Substitutions in a minibinder against a DUF479 protein

The target was the DUF479 domain-containing protein from Cyanophyceae.

Target sequence: MNYLAHLFLAKNTPESQIGNLLGDFVKGYLEQYETIYSHEIIQGIKTHRQVDCFTDTHPIYLRSKNRISNSHRRLAGIIIDICYDHFLANHWNLFAYENLDVFVQKIYIILQKNQEILPDRLQKILPKIISENWLSSYKNLSGINLSFVRLSKRLKRENNLATAGNELIKNYTEIESDFLTFFPEVINYVKNLSNIKSG

Starting minibinder: MRDPEEALLATAIYRAARAGRISNSPEEVQRIVRESFRYLDDLEAAREFLVRNGLSEEVAREVLEEYLRLRRRLR

Predicted structure:
Amino acid sequence: MNYLAHLFLAKNTPESQIGNLLGDFVKGYLEQYETIYSHEIIQGIKTHRQVDCFTDTHPIYLRSKNRISNSHRRLAGIIIDICYDHFLANHWNLFAYENLDVFVQKIYIILQKNQEILPDRLQKILPKIISENWLSSYKNLSGINLSFVRLSKRLKRENNLATAGNELIKNYTEIESDFLTFFPEVINYVKNLSNIKSG
Amino acid sequence: MRDPEEALLATAIYRAARAGRISNSPEEVQRIVRESFRYLDDLEAAREFLVRNGLSEEVAREVLEEYLRLRRRLR
Repeated sequence: MNYLAHLFLAKNTPESQIGNLLGDFVKGYLEQYETIYSHEIIQGIKTHRQVDCFTDTHPIYLRSKNRISNSHRRLAGIIIDICYDHFLANHWNLFAYENLDVFVQKIYIILQKNQEILPDRLQKILPKIISENWLSSYKNLSGINLSFVRLSKRLKRENNLATAGNELIKNYTEIESDFLTFFPEVINYVKNLSNIKSG
Repeated sequence: MRDPEEALLATAIYRAARAGRISNSPEEVQRIVRESFRYLDDLEAAREFLVRNGLSEEVAREVLEEYLRLRRRLR
């Protein structure tokens, strides 16, 4: 899953939301970050990694990846992660009490207020994330196509990720059904992590 | 974030609507989804609510059977 899903699955605190986003930007053992980040931010990074592990091994997620054609097969994980953020944004009202745009604007404010502690790579792209409204734009196919184009340009090796929107179109209802079945299981998984932690 | 049981019931209703099995408008389906959450533990009340709000008896039963099937996967 990608940025929007990890932000959604965070606890409703700025530090948990930051930590869950940072999982894509920090590497290695978390001990090196404990002098930089609060305990709740560190727990957010851990939750991000746990969600990715749960997702990567889940039969439904693997089924979604298997729908991707041979031409995009090496990118199937990236493609499905972005597709799942599309379906989360598109079906937001099934999973959330507040409006998507309200949630997204709160996230942008949180990230701007905490800009100085964000990793350099995130600081550099944050103005574009906000000005181009990346998190809300996943709702539309045009926004997903732009996400594939942006990511294709950022990868070092030549790749065909810019055309991955075709994979979504060909398999739209099948991947949608996979996501709608899968995502309540992820919500339940994350809820149970909180119960273990509170005990 | 909604509780997982709420998300499952919402998903079951949405799938029936997407399949053309619910004639209500999209706005009405969203209201039906939201108001259905009070019935998560009372399936007879849930069935009566869904039928009262425009689902056929057959579709209401199918929605609740799907909800229960998906709920059994939560542990």

All structures and binding outcomes here were predicted by computation, and none was measured.

Round 1 paired R2I with R15S and ranked far worse than the starting design. The binder's Arg2 had hydrogen-bonded to the backbone of target Asn93, Leu94 and Ala96, and its Arg15 to target Ser177 and Thr181. The variant could not be placed reliably, perhaps because isoleucine has no side-chain donor and serine has little reach.

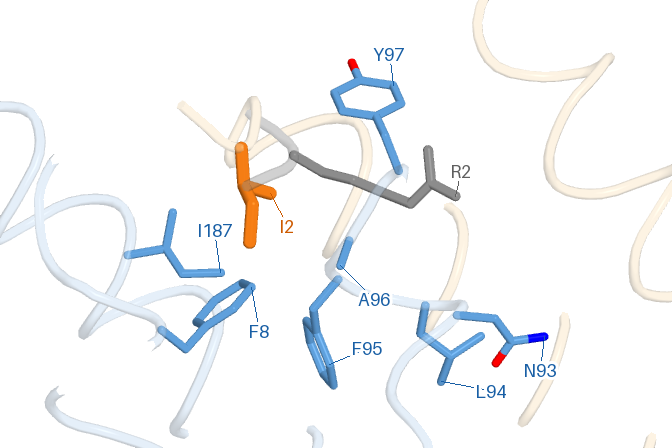
R2I overlaid on the earlier pose near target Asn93 to Tyr97, with the old side chain gray, the new one orange and target residues blue. Throughout, dashed lines are the polar contacts of just the one model drawn; the description keeps to bonds found in a majority of the models.

In round 2, R2L and R73E had a strongly negative predicted effect. No dependable pose emerged. Leucine lacked the polar tip of binder Arg2, while glutamate put a like charge where binder Arg73 had formed a salt bridge with target Glu185. Either could have been responsible.

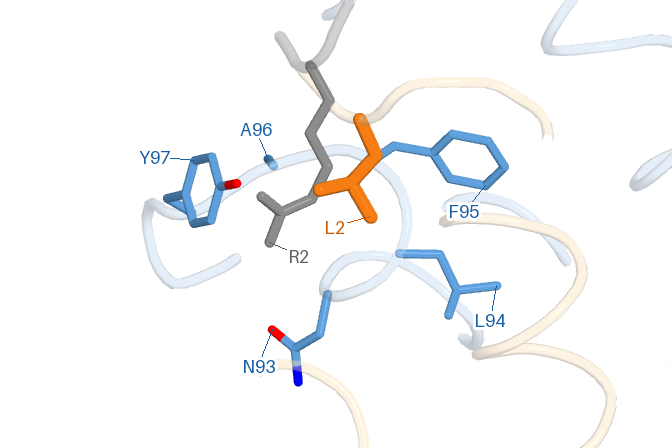
R2L beside target residues Asn93 to Tyr97.

Round 3 combined R18K and F37G, and the modelled interaction got much stronger. Lys18, on the binder's first helix, kept the salt bridge to target Glu176, and position 37, on the second helix, had no lasting target contact before or after. The contacts did not explain the gain. This variant became the working design.

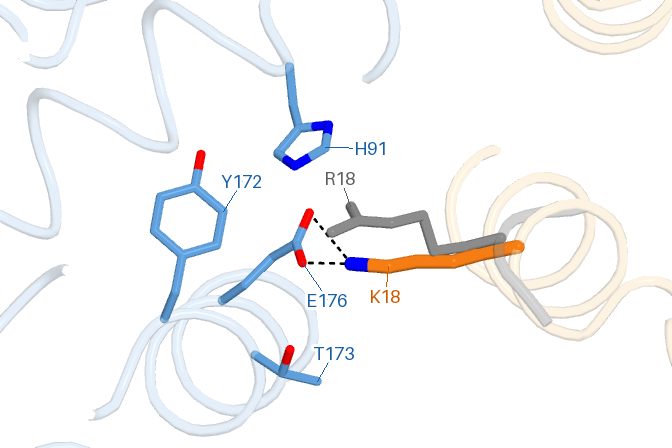
R18K with target His91, Tyr172, Thr173 and Glu176.

L8A, in round 4, was predicted to be beneficial and was carried forward. Leucine on the first helix had rested against target Pro184, which alanine only grazed. On the binder's fourth helix, however, Leu70 now met target Thr181 and Leu74 met Pro184, suggesting that the smaller residue let that helix settle closer.

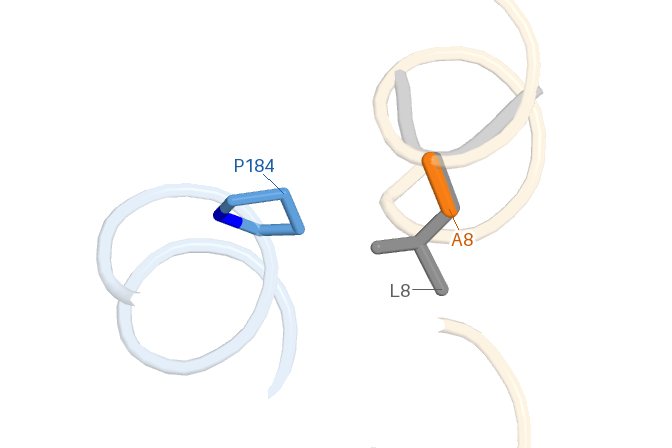
L8A next to target Pro184.

Round 5 introduced E6Q and R73V, which ranked far worse than the working design. The hydrogen bond from binder Glu6 to target Tyr97 disappeared, as did the salt bridge from binder Arg73 to target Glu185. The binder adopted a different pose, its Val73 brushing target Thr173 and Glu174, so the lost polar links may have helped orient it.

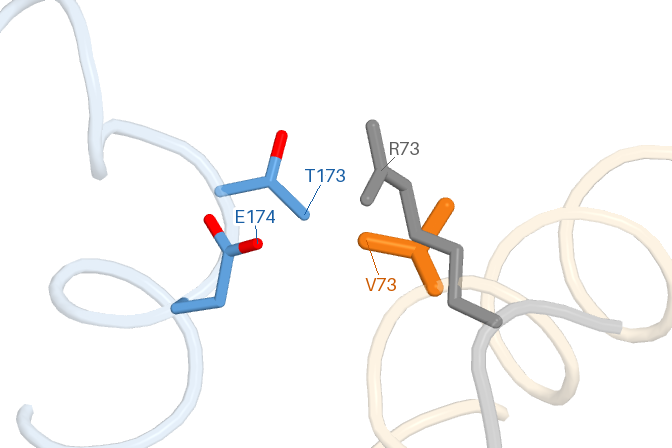
R73V near target Thr173 and Glu174, with the old binder overlaid on the new pose.

With T11V and R34A, the round 6 variant was expected to be a stronger binder, and both substitutions were kept. Binder Val11 retained threonine's contact with target Leu180 and added Phe95, a nonpolar setting that probably favored a methyl over a hydroxyl. Binder position 34 made no persistent contact either way, although its contribution could not be separated.

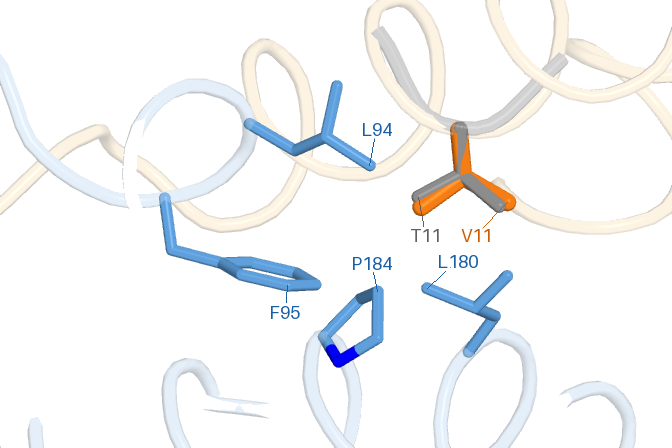
T11V among target Leu94, Phe95, Leu180 and Pro184.

Round 7 tested E6K alone, and the modelled interaction became much weaker. Lysine, unable to accept a hydrogen bond as glutamate could, scarcely reached target Tyr97. The binder's Arg2 also lost its bonds to the backbone of target Leu94 and Ala96, so the charge reversal seemed to disturb the neighboring contacts too.

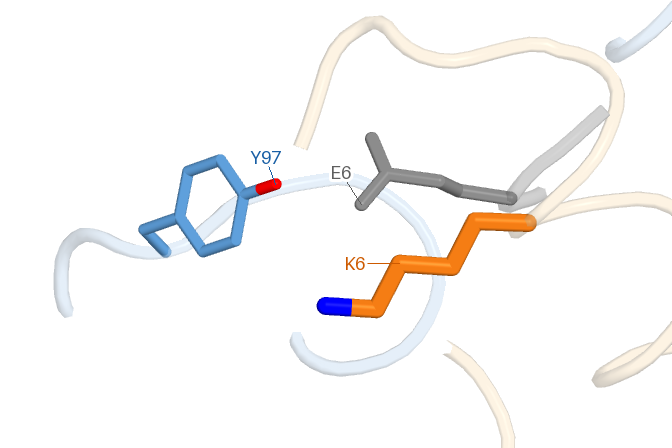
E6K beside target Tyr97.

The predicted effect of A10L with L74R in round 8 was sharply negative. Binder Leu10 still lay against target Leu94, but binder Val33 no longer did, possibly through crowding. On the fourth helix, Arg74 gave up leucine's packing against target Pro184 and its backbone hydrogen bond to Asn188. Neither substitution could be blamed individually.

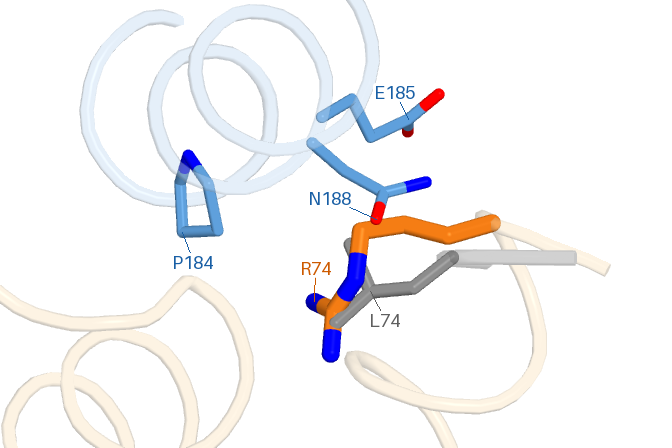
L74R with target Pro184, Glu185 and Asn188.

Round 9, R15K plus K18R, ranked worse. Binder Lys15 still hydrogen-bonded to target Thr181 but lost Ser177, plausibly because an amine cannot span partners as arginine's broad guanidinium can. Binder Arg18 kept the salt bridge to target Glu176 and picked up Ser177, which apparently did not compensate.

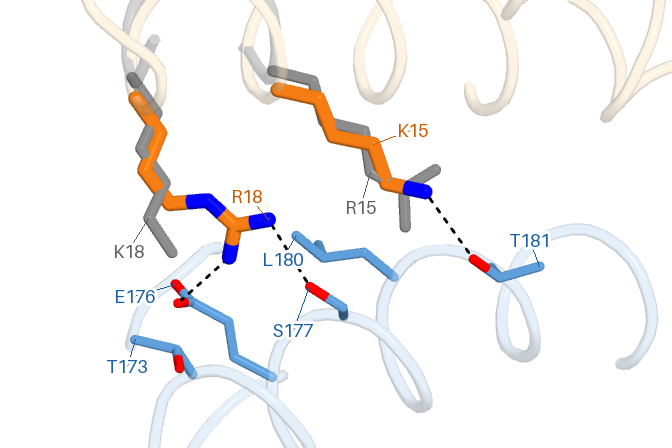
K18R and R15K near target Glu176, Ser177 and Thr181.

E6P and V11I came together in round 10 and were predicted to be highly deleterious. Binder Ile11 extended its packing to target Pro184, but binder Ala7 lost that same contact. Proline removed the hydrogen bond to target Tyr97 and may also have distorted the start of the first helix.

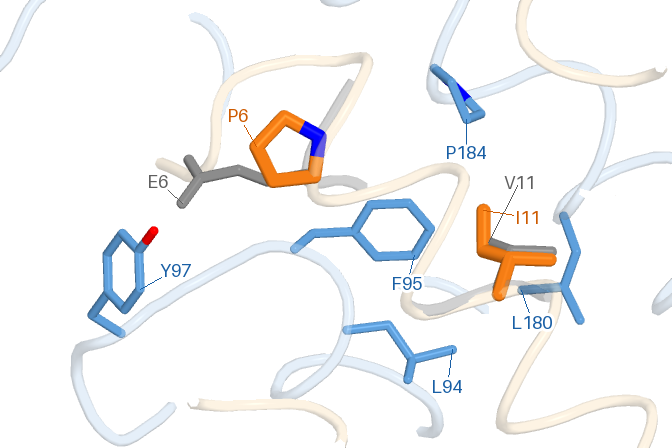
V11I and E6P with target Phe95, Tyr97, Leu180 and Pro184.

In round 11, A8G was predicted to be roughly neutral. Glycine, like alanine, made only glancing contact with target Pro184, so the methyl group appeared to add little. The working design retained alanine.

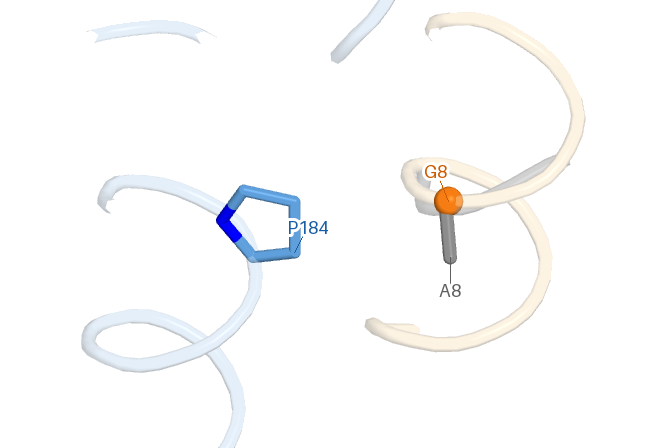
A8G next to target Pro184.

Round 12 made K18R by itself, and the variant ranked far worse. The salt bridge to target Glu176 vanished, and binder Arg2 and Ala7 lost contact with target Ala96 and Pro184, respectively. This supported a role for lysine in the round 3 gain. Yet arginine had formed the bridge in the starting design and in round 9, so the reason for the preference remained unclear.

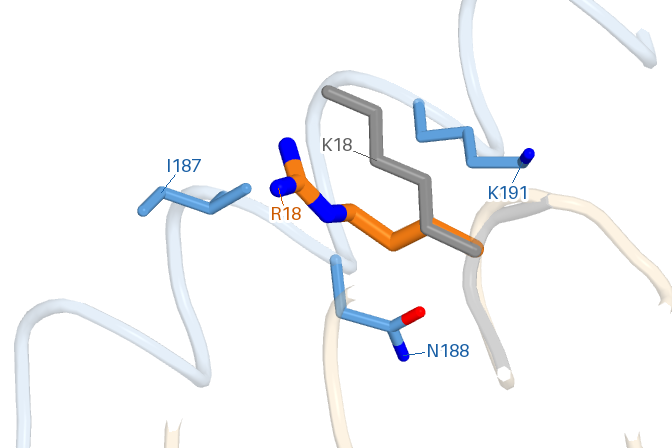
K18R with target Ile187, Asn188 and Lys191, the old binder superimposed on the new pose.

R15K and Q30N, in round 13, gave what was expected to be a weaker binder. Asn30 on the binder's second helix gained a hydrogen bond to target Asn93, but binder Lys15 lost arginine's bonds to target Ser177 and Thr181. As in round 9, this pointed toward arginine at position 15, though R15K was never tested alone.

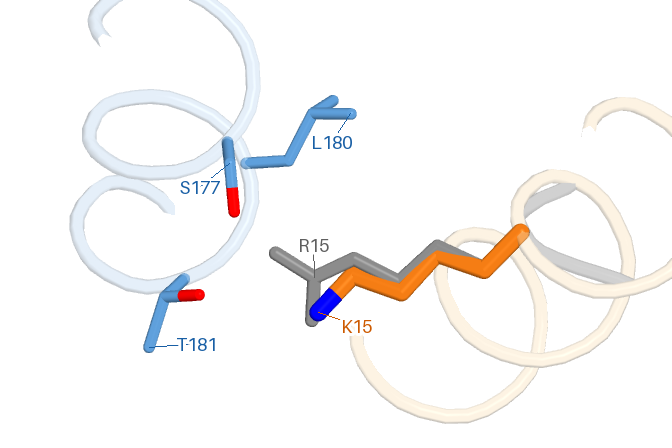
R15K near target Ser177, Leu180 and Thr181.

Round 14 brought E6D and Q30H, with a large negative predicted effect. The variant had no trustworthy pose from which to read contacts. Aspartate preserved the charge but may have been too short to reach target Tyr97. Histidine, replacing a glutamine that had only skimmed target Asn93, could also have contributed.

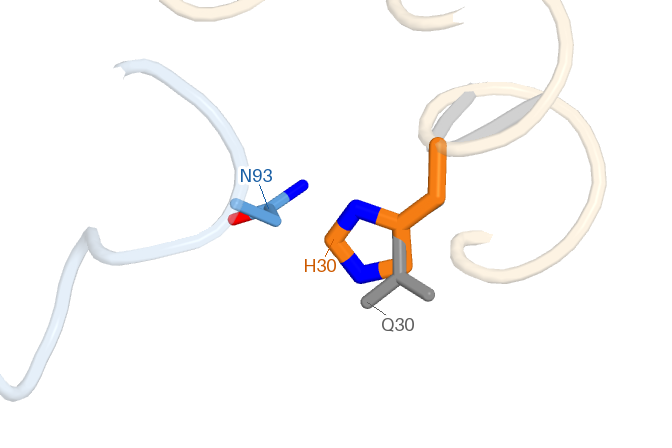
Q30H near target Asn93, with the variant overlaid on the earlier pose.

The modelled interaction got weaker with Y14T in round 15. The tyrosine, on the binder's first helix, had lain against target His91, Leu94 and Leu180 while hydrogen-bonding to Glu176. Threonine retained only the Leu94 contact, presumably being too small to cover both the nonpolar patch and its acidic edge.

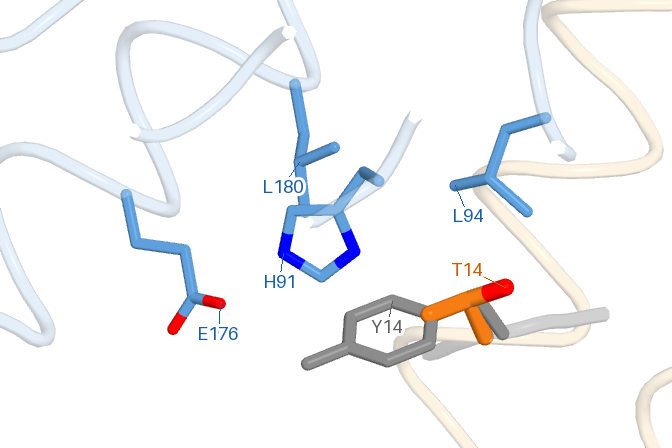
Y14T among target His91, Leu94, Glu176 and Leu180.

Round 16 made the substitution L40K, which ranked better and was adopted. Neither residue at this second-helix position held a target contact, so the effect was probably indirect. Binder Arg2 gained packing against target Leu94 and a hydrogen bond to Tyr97 while leaving Ala96, and binder Asp3 lost its salt bridge to target Lys191. These mixed shifts offered no clear explanation.

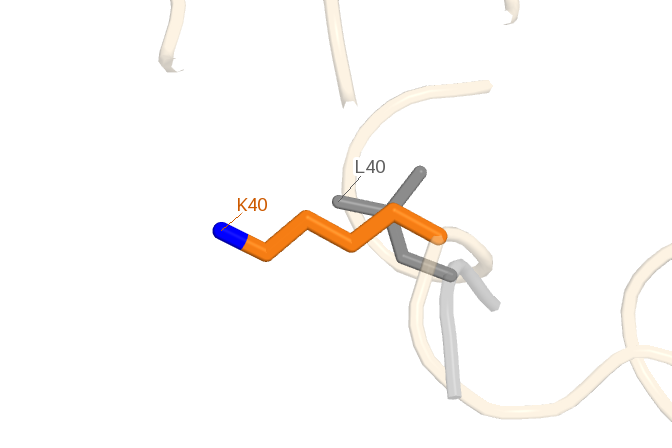
L40K, with no target residue near enough to be drawn.

The best design overall carried L8A, T11V, R18K, R34A, F37G and L40K. It ranked far better than the start, and its interface was predicted with confidence.

Final minibinder: MRDPEEAALAVAIYRAAKAGRISNSPEEVQRIVAESGRYKDDLEAAREFLVRNGLSEEVAREVLEEYLRLRRRLR

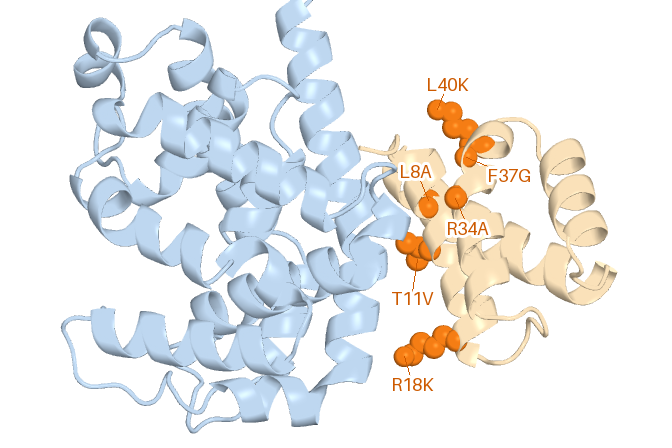
The final complex, with the target pale blue, the binder pale orange and side chains that differ from the start as orange spheres.

The predictions favored a binder whose first helix laid nonpolar side chains across target Leu94, Phe95, Leu180 and Pro184: alanines at 7 and 10, valine at 11 and tyrosine at 14, with a small residue at 8. Around that patch they favored specific polar partners, namely binder Arg2 for the target backbone around Leu94, Glu6 for target Tyr97, Arg15 for target Ser177 and Thr181, and Lys18 for target Glu176. The binder's Met1 and Pro4 added packing around target Ile187, and its fourth helix supplied Leu70, Arg73 and Leu74 along the stretch from target Thr181 to Asn188.

The clearest things to avoid, each isolated by a single substitution, were lysine at binder position 6, leucine at 8, threonine at 14 and arginine at 18. Paired substitutions also argued, less firmly, against enlarging Ala10 or replacing Arg2, Arg15, Arg73 or Leu74. Every variant that lost binder Glu6 ranked far worse, and keeping a side chain's charge was no guarantee of keeping its predicted contribution to binding.